Q: How does an antibody hold a surface that is part acid, part grease? The target is a DUF2185 domain-containing protein from Nitrospirota. Its Asp33, Glu35, Asp36 and Glu49 carry negative charge, while Ala13, Phe15, Met38 and Ile54 offer an oily strand surface close by. A binder must pair the charges and still cover the grease. The starting antibody Fv has a heavy chain (H:) and a light chain (L:), each numbered sequentially.
Target sequence: MHTWQFKEDRNLAVFCLRSIVKAGAVSLYGSHDSEDGMWQFLDGTEPTEPNAMIISLGEVVDLDPTVVELAGLPPGWYTMRSSRNDEWVFRKTERAGA
Starting binder: VH: DVHLQESGPGLVKPSQSLSLTCYVTGYSITSRRFWTWIRQFPGNKLEWMGYIFKTGIAFYNPSLKNRISITRDTSKNQFFLKLNSVTAEDTASYYCAAGRYERAFTAFYWGQGTTLTVSS VL: QIVLTQSPAIMSASPGEKVTLTCSASSTVSNAFFYWYQQKPGSSPKLWIYSTDELDSGVPARFSGSGSGTSYSLTISSLEAEDGASYFCHQLSGNVATFGGGTKLEIK

A model of the two together, with the target as the first chain:
Amino acid sequence: MHTWQFKEDRNLAVFCLRSIVKAGAVSLYGSHDSEDGMWQFLDGTEPTEPNAMIISLGEVVDLDPTVVELAGLPPGWYTMRSSRNDEWVFRKTERAGA
Amino acid sequence: DVHLQESGPGLVKPSQSLSLTCYVTGYSITSRRFWTWIRQFPGNKLEWMGYIFKTGIAFYNPSLKNRISITRDTSKNQFFLKLNSVTAEDTASYYCAAGRYERAFTAFYWGQGTTLTVSS
Amino acid sequence: QIVLTQSPAIMSASPGEKVTLTCSASSTVSNAFFYWYQQKPGSSPKLWIYSTDELDSGVPARFSGSGSGTSYSLTISSLEAEDGASYFCHQLSGNVATFGGGTKLEIK
């Protein structure tokens, strides 16, 4: 591990899942919101009150170092992969009609 | 800047429900901010009660979870606290607060507070 | 769930003195989500220090924060009369936030 790859610092709050943070589930989805810059890191399931968890960006990277590969994800984009060993596929988030 | 103002009944009888409204101006409650209720007891102790995140997911203090509800009305730019089965121990000043996403500031902008007394 | 303990409840000091306020946690907390609030009588609490050691905008440079794990402190390098207030530590862990009981700092 060389240098910190994200523009945001390690103390940034991000949206994640208890399954990833506490149970070792793999990050399979990431997003970077266009309006407020929010990062989410999910395992492919929808966040709900029992499974949603606020954590720091630094802590997510410590738990799953492959998340650093998302550092270049632009605001307004999301990404998915099928497994830990598969490539991340970056896609632009569709906007709601104006 | 964000401005928050609490509104509520001032006095509630034991066993009834407390309902408070937070009026938000200067910012949309659908932003990334945490929308939080905090109370301060006589004797100065602060207690975080819970927050509603911009997605509509609410998180509660476990000690209150069976009797607390935090909701919002995005069309009115308001969020609400309901606390059921109140006792004299719920007498406090109640604050609504807004957070900031960047550091999980659950209570960065504070309202002025409103005093609620539970008495028969 | 995490209990934050601040002791003593009341502290008295003179202008120019170095003051250290302590906060201890019942289990490990994240430095990223550890905070200090200042509250003066008749006012709402104000965010003072965030992420353990980062001063909020407008907070004088004589204030500093430090700590990790279960032991945190707020230090005032040379006390000013305007620093008289109650100081509360605060943390977020597992989506649940808690406050310490506060230390009232009185200026002599």
């Amino acid at each position: 591990m060389h240098t910190w790859q994200f523009k945001e610092d390690r103390n940034l709050a991000v949206f994640c899942l208890r399954s990833i943070v506490k149970a070792g589930a793999v990050s399979l989805y990431g997003s970077h919101d266009s309006e407020d810059g929010m990062w989410q890191f999910l395992d492919g399931t929808e966040p709900t009150e029992p499974n949603a968890m606020i954590i720091s960006l630094g802590e997510v990277v410590d738990l799953d170092p492959t998340v650093v590969e998302l550092a270049g994800l632009p605001p307004g984009w999301y990404t998915m992969r099928s497994s830990r060993n598969d490539e991340w596929v970056f896609r632009k988030t569709e906007r709601a009609g104006a | 800047d964000v401005h928050l103002q609490e509104s509520g009944p001032g006095l509630v009888k034991p066993s009834q429900s407390l309902s408070l409204t937070c009026y938000v101006t200067g910012y949309s409650i659908t932003s990334r901010r945490f929308w939080t209720w905090i109370r301060q007891f006589p004797g100065n102790k602060l207690e975080w009660m819970g927050y509603i995140f911009k997605t509509g997911i609410a998180f509660y203090n476990p000690s209150l979870k069976n009797r607390i509800s935090i909701t919002r009305d995005t069309s009115k730019n308001q969020f609400f606290l309901k606390l059921n089965s109140v006792t004299a121990e719920d007498t406090a000043s109640y604050y609504c607060a807004a957070g900031r996403y960047e550091r999980a500031f659950t209570a960065f902008y504070w309202g002025q507070g409103t005093t609620l007394t539970v008495s028969s | 769930q995490i209990v934050l303990t601040q002791s003593p409840a009341i502290m008295s000091a003179s202008p120019g003195e170095k003051v250290t306020l302590t906060c201890s946690a019942s289990s490990t907390v994240s430095n990223a989500f550890f905070y200090w609030y200042q509250q003066k009588p008749g006012s709402s609490p104000k965010l003072w220090i965030y992420s353990t050691d980062e001063l909020d905008s407008g907070v004088p440079a004589r204030f500093s924060g430090s700590g990790s794990g279960t032991s945190y402190s707020l230090t005032i390098s040379s006390l000013e009369a305007e620093d008289g207030a109650s100081y509360f530590c605060h943390q977020l862990s597992g989506n649940v936030a808690t406050f310490g009981g506060g230390t009232k700092l009185e200026i002599k």

A: Every structure and every outcome here is computed, not measured, so real binding remains unknown. In the starting model, H:Lys54 forms a salt bridge with target Asp36, while H:Phe53 and L:Phe33 cover oily residues. That design is the first reference.

Q: One candidate combines H:Arg32→Gln in CDR-H1, H:Ala104→Ile in CDR-H3 and L:Ser30→Ile in CDR-L1. What happens?

A: It comes out behind in the prediction, so the reference stays. H:Arg32 rests against target Asp36, and glutamine only grazes it. H:Ile104 finds no steady contact, as alanine did. L:Ile30 now lies against target Glu59, and an oily side chain beside a charged one is a poor match that may contribute. The edits came together, so none can be blamed alone.

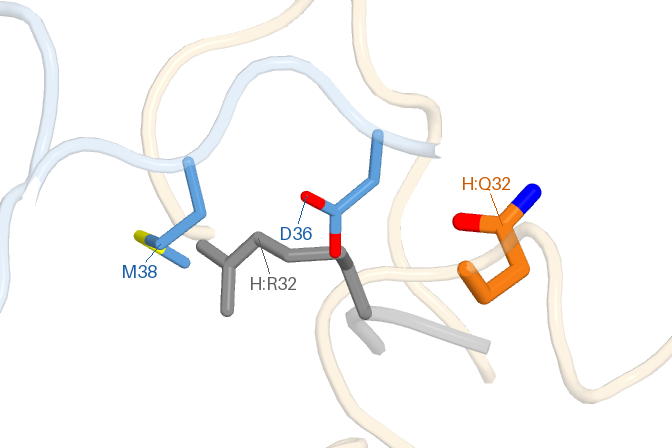
H:Arg32→Gln, with target Asp36 and Met38; the old side chain is gray, the new one orange and the target's residues blue. Here and below, any dashes link polar atoms that lie close in one sampled model; some don't hold up in repeat predictions, and the text doesn't count them.

Q: Next come H:Ser31→Arg and H:Arg32→Phe in CDR-H1, H:Ile57→Leu in CDR-H2 and H:Tyr101→Val in CDR-H3.

A: Predicted binding is improved, and all four edits join the reference. The contacts don't readily explain it. H:Arg31 and H:Phe32 touch nothing steadily, and H:Val101 gives up tyrosine's hydrogen bond to the backbone of target Ala13 and most of its contact with Leu12, Ala13 and Met38. H:Leu57 leaves target Pro47 for Phe15 and Thr48, perhaps a useful oily contact.

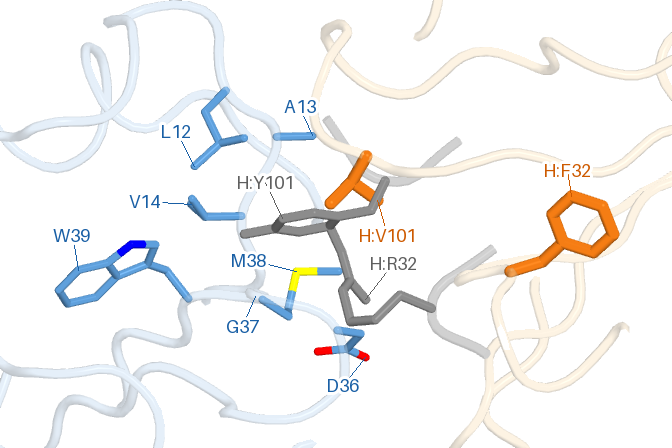
H:Tyr101→Val and H:Arg32→Phe, with target Leu12, Ala13, Asp36 and Met38 among the residues drawn.

Q: What do H:Phe53→Leu in CDR-H2 and H:Ala104→Ser in CDR-H3 do to that reference?

A: The pair is predicted to boost binding, and both edits are kept. H:Leu53 still covers target Phe15 but releases Ile54. H:Ser104 replaces alanine's contact with target Asn11 by a hydrogen bond to that residue's backbone, a polar match that may help. Since H:Leu57 also loses Phe15, the gain is only partly explained.

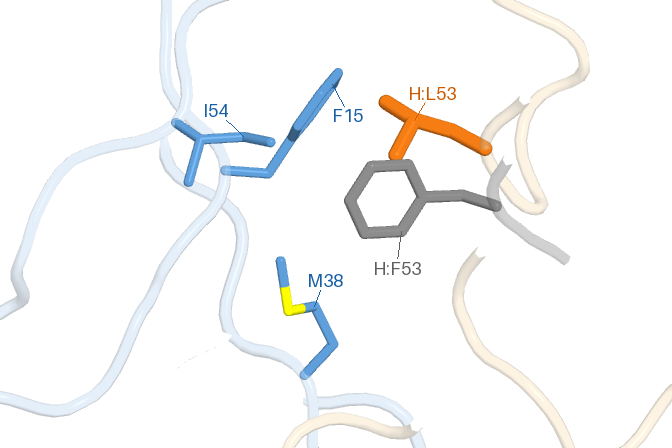
H:Phe53→Leu, with target Phe15, Met38 and Ile54.

Q: And H:Leu53→Ile and H:Ala58→Thr, both in CDR-H2, with L:Glu54→Asn in CDR-L2?

A: This candidate comes out ahead in the prediction, and its three edits enter the reference. H:Ile53 keeps leucine's contact with target Phe15. H:Thr58 makes a hydrogen bond to target Glu49 through its own backbone, not its side chain. L:Glu54 had sat near target Asp9, so neutral asparagine probably relieves a repulsion. Elsewhere, H:Thr30 bonds to target Glu35, H:Arg33 reaches Asp36 and H:Phe34 reaches Met38, though H:Ser104 loses its bond to Asn11. The shares of the three edits can't be separated.

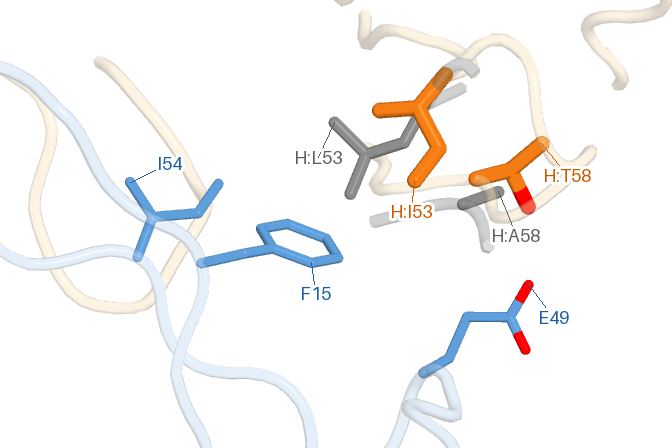
H:Leu53→Ile and H:Ala58→Thr, with target Phe15, Glu49 and Ile54.

Q: Now H:Arg31→Asn in CDR-H1 and L:Phe33→Asn in CDR-L1.

A: Predicted binding is greatly reduced, and the reference stands. L:Phe33 covers target Ala13, Ile54, Ile55 and Ser56; asparagine makes only faint contact with the first three, probably because it is too polar for them. H:Asn31 gains contact with target Glu35, and H:Lys65 gains a salt bridge with Glu49, but neither rescues the prediction.

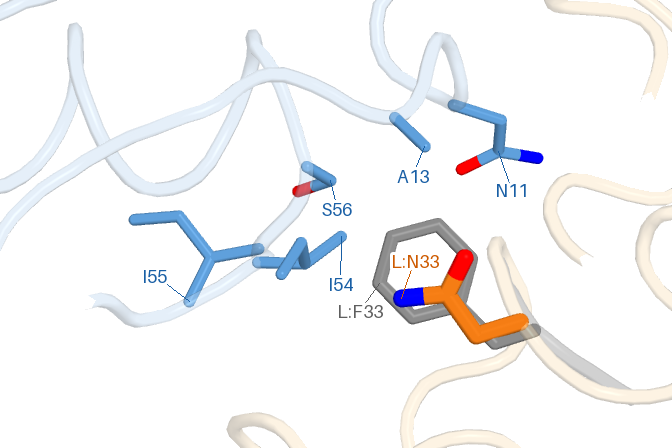
L:Phe33→Asn, with target Asn11, Ala13, Ile54, Ile55 and Ser56.

Q: Suppose H:Phe105→Trp in CDR-H3 accompanies L:Phe33→Ala.

A: The pair falls far behind in the prediction and is dropped. H:Trp105 gains much: a hydrogen bond to the backbone of target Asn11 and contacts with Leu12, Ile55 and Ser56, besides phenylalanine's Ala13 and Ile54. L:Ala33, however, touches nothing steadily, likely because it is too small. H:Arg33 also loses target Asp36, and H:Phe34 loses Met38.

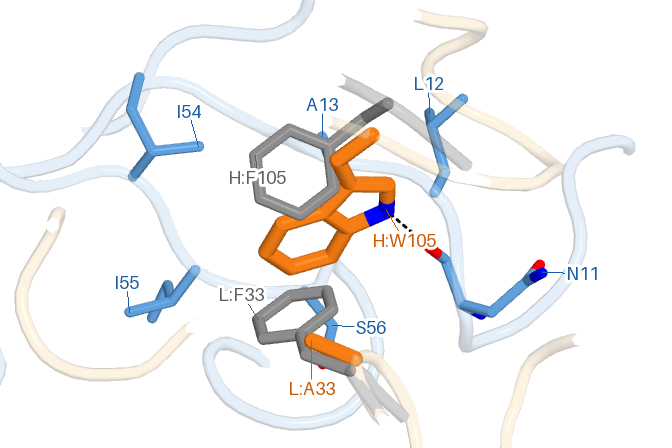
H:Phe105→Trp and L:Phe33→Ala, the old binder laid onto the new pose, with target Asn11, Leu12, Ala13, Ile54, Ile55 and Ser56.

Q: What about H:Phe34→Gln in CDR-H1, H:Gly56→Arg in CDR-H2 and L:Gly94→Ser in CDR-L3?

A: Together they are predicted to diminish binding, so the reference is unchanged. H:Phe34 covers target Met38 and Ile54, whereas glutamine just brushes Met38; a polar side chain probably suits that oily pair badly. H:Arg56 finds no steady partner. L:Ser94 does gain a backbone hydrogen bond to target Arg18, but H:Arg33 loses its salt bridge with Asp33.

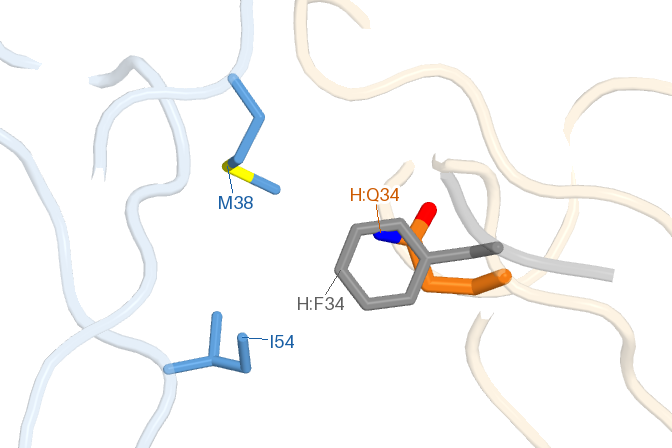
H:Phe34→Gln, with target Met38 and Ile54.

Q: Consider H:Phe59→Val in CDR-H2 with L:Asn95→Asp in CDR-L3.

A: Modelled binding drops by a large margin, and neither edit is kept. The side chain of L:Asn95 hydrogen-bonds to the backbone of target Ala52 and Ile54. Aspartate instead forms a salt bridge with target Arg18, a sound charge match that apparently doesn't repay those lost bonds. H:Val59 also has much less contact with target Glu49 than phenylalanine did.

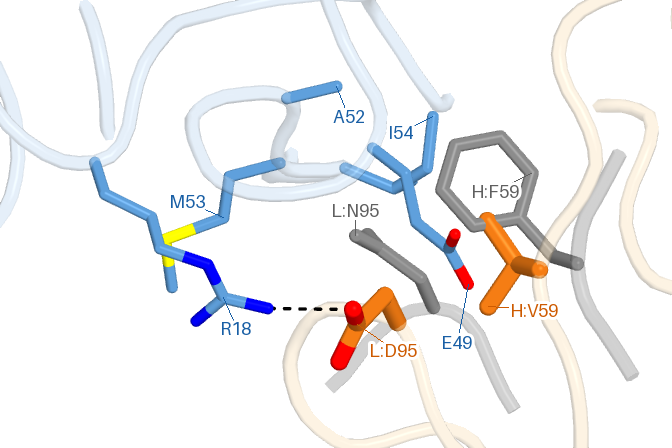
L:Asn95→Asp and H:Phe59→Val, with target Arg18, Glu49, Ala52, Met53 and Ile54.

Q: Four heavy-chain edits follow: H:Thr30→Lys in CDR-H1, H:Ile53→Tyr and H:Gly56→Glu in CDR-H2, and H:Glu102→Leu in CDR-H3.

A: The prediction puts this candidate behind the reference. There are oily gains: H:Tyr53 adds target Met38 to Phe15, and H:Leu102 settles against Leu12. But H:Lys30 loses threonine's hydrogen bond to target Glu35, and the unedited H:Lys54 loses its salt bridges with Glu35 and Asp36. Those lost charge pairs probably matter more. H:Glu56 still only skims target Glu49.

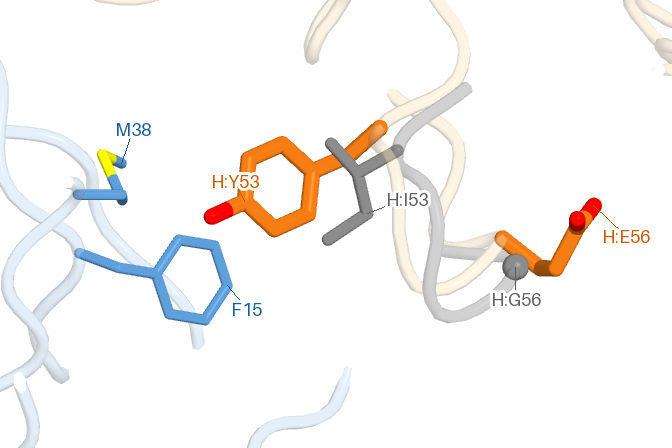
H:Ile53→Tyr and H:Gly56→Glu, with target Phe15 and Met38.

Q: How do H:Gly56→Leu and H:Thr58→Ser in CDR-H2 fare with L:Ala32→Leu in CDR-L1?

A: Predicted binding is far weaker, and the reference remains. The model settles on no trustworthy placement, so the new contacts can't be read and the cause stays open. In the reference, H:Gly56 lies at the edge of target Glu49, H:Thr58 bonds to Glu49 through its backbone, and L:Ala32 sits against Asn11.

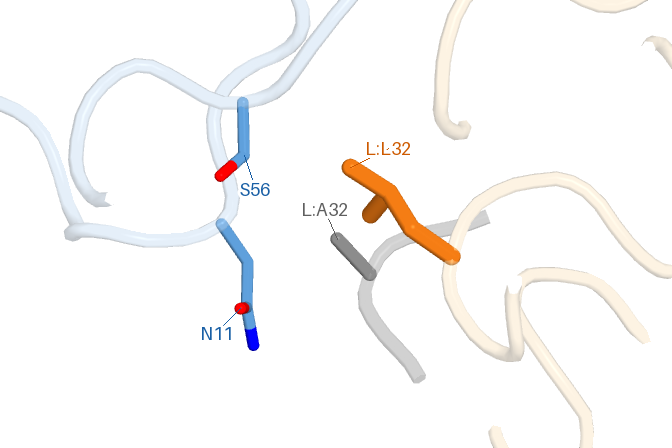
L:Ala32→Leu, with target Asn11 and Ser56.

Q: Then H:Val101→Ile in CDR-H3 and L:Phe33→Leu in CDR-L1, both swaps of one oily residue for another?

A: They come out behind in the prediction. H:Ile101 keeps target Leu12 and Met38 and adds Gly37. L:Leu33 holds Ile54 and Ile55 but loses Ala13 and Ser56, perhaps because it lacks phenylalanine's broad ring. L:Asn95 also loses its bond to the backbone of target Ile54. The reference holds.

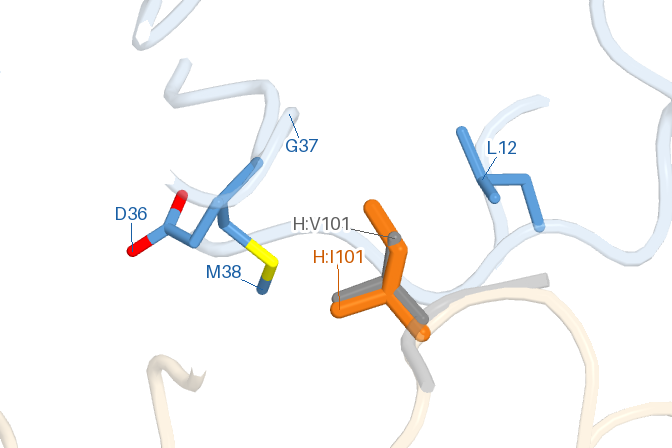
H:Val101→Ile, with target Leu12, Asp36, Gly37 and Met38.

Q: Try H:Tyr51→His, H:Ile53→Gly and H:Leu57→Gly in CDR-H2, plus L:Ser30→Gly in CDR-L1.

A: A large loss of binding is predicted, again without a reliable pose, so nothing is carried forward. In the reference, H:Ile53 covers target Phe15, and H:Leu57 covers Phe15, Pro47, Thr48 and Glu49. Glycine has no side chain to do either job, a plausible cause. H:Tyr51 and L:Ser30 have only marginal contacts to lose, with target Ile54 and Glu59.

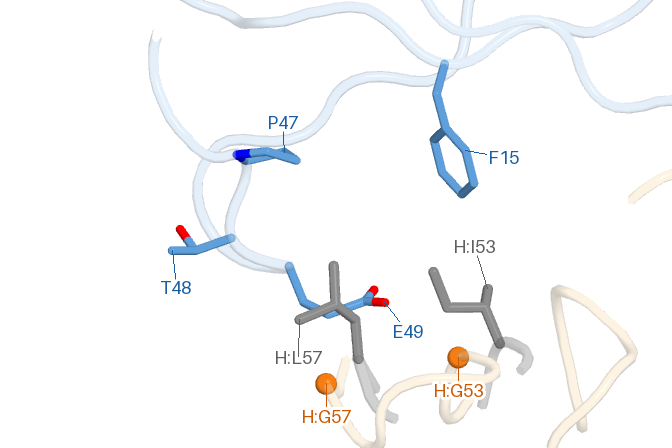
H:Leu57→Gly and H:Ile53→Gly, with target Phe15, Pro47, Thr48 and Glu49.

Q: What if H:Thr30→Ala and H:Phe34→Ala in CDR-H1 join H:Leu57→Ser in CDR-H2 and H:Phe105→Tyr in CDR-H3?

A: The candidate lands far behind in the prediction. H:Ala30, H:Ala34 and H:Ser57 all lack steady contacts, ending the bond to target Glu35 and the cover over Met38, Ile54 and Phe15. Lost oily area is a likely reason. H:Tyr105 keeps target Ala13 and Ile54, while H:Arg33 loses its salt bridges with Asp33 and Asp36. The reference stays.

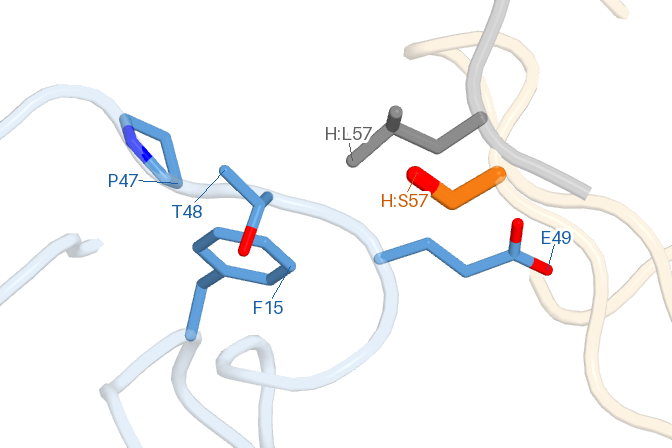
H:Leu57→Ser, with target Phe15, Pro47, Thr48 and Glu49.

Q: Do histidines suit H:Arg31→His in CDR-H1 and L:Gly94→His in CDR-L3?

A: Not in the prediction, where binding is much reduced; the reference is kept. L:His94 gains a hydrogen bond to target Lys22 and contact with Met53, and H:His31 lies against Glu35. Meanwhile H:Arg33 loses its salt bridge with target Asp33, and H:Lys54 loses the one with Glu35. Weaker charge pairing may explain the drop.

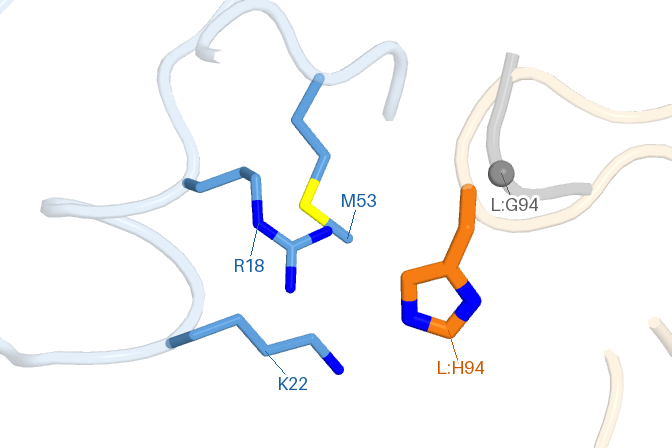
L:Gly94→His, with target Arg18, Lys22 and Met53.

Q: The next candidate carries H:Thr30→His and H:Arg33→Lys in CDR-H1, with H:Leu57→Ile in CDR-H2.

A: Predicted binding is reduced, and the edits are set aside. H:His30 keeps the hydrogen bond to target Glu35. H:Lys33 retains its salt bridge with Asp36 but not the one with Asp33, so charge alone may not replace arginine. H:Ile57 loses target Phe15 while keeping Pro47, Thr48 and Glu49.

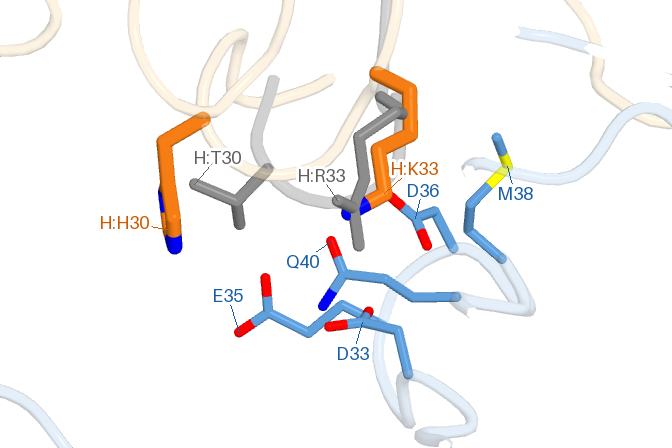
H:Arg33→Lys and H:Thr30→His, with target Asp33, Glu35, Asp36 and Met38 among the residues drawn.

Q: And H:Lys54→Leu and H:Phe59→Tyr in CDR-H2, H:Phe105→Leu in CDR-H3 and L:Ser51→Thr in CDR-L2?

A: This combination is predicted to diminish binding. H:Lys54 forms salt bridges with target Asp33, Glu35 and Asp36; uncharged leucine can't, and that probably costs most. H:Tyr59 adds a hydrogen bond to the backbone of target Glu49, H:Leu105 keeps Ala13 and Ile54, and L:Thr51 keeps Asn11.

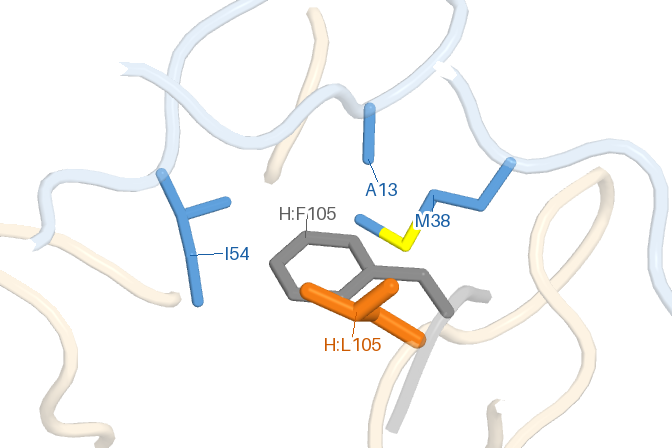
H:Phe105→Leu, with target Ala13, Met38 and Ile54.

Q: Which design leads overall, and what does this target want from a binder?

A: The best is the candidate that brought in H:Ile53, H:Thr58 and L:Asn54, on top of the two earlier sets of kept edits. It is predicted to bind far better than the start.
Final binder: VH: DVHLQESGPGLVKPSQSLSLTCYVTGYSITRFRFWTWIRQFPGNKLEWMGYIIKTGLTFYNPSLKNRISITRDTSKNQFFLKLNSVTAEDTASYYCAAGRVERSFTAFYWGQGTTLTVSS VL: QIVLTQSPAIMSASPGEKVTLTCSASSTVSNAFFYWYQQKPGSSPKLWIYSTDNLDSGVPARFSGSGSGTSYSLTISSLEAEDGASYFCHQLSGNVATFGGGTKLEIK

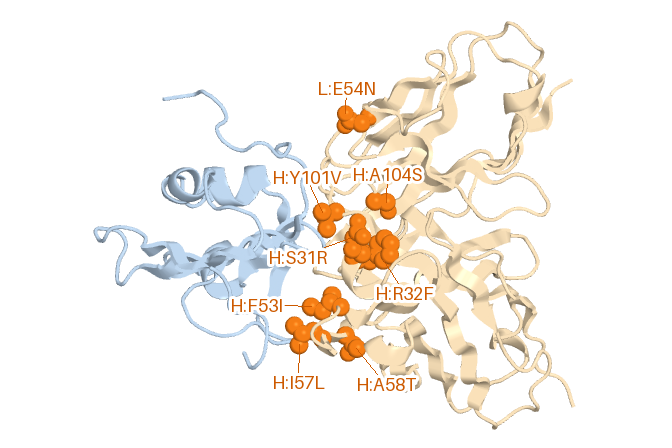
The whole final complex, target pale blue and binder pale orange, with side chains that differ from the start as orange spheres.

A: The predictions favor positive charge facing the acidic patch: H:Lys54 and H:Arg33 pair with target Asp33 and Asp36, and H:Lys54 also with Glu35. They favor oily side chains over the strands: L:Phe33 and H:Phe34, where every replacement tried falls behind, H:Phe105 on Ala13 and Ile54, and H:Ile53 and H:Leu57 around Phe15. L:Asn95 is best left to bond with the backbone of Ala52 and Ile54. What to avoid is polar or very small residues at the oily positions, the loss of H:Lys54's charge, and an acid at L:54 near Asp9. These lessons stay tentative, because every candidate changed several residues at once.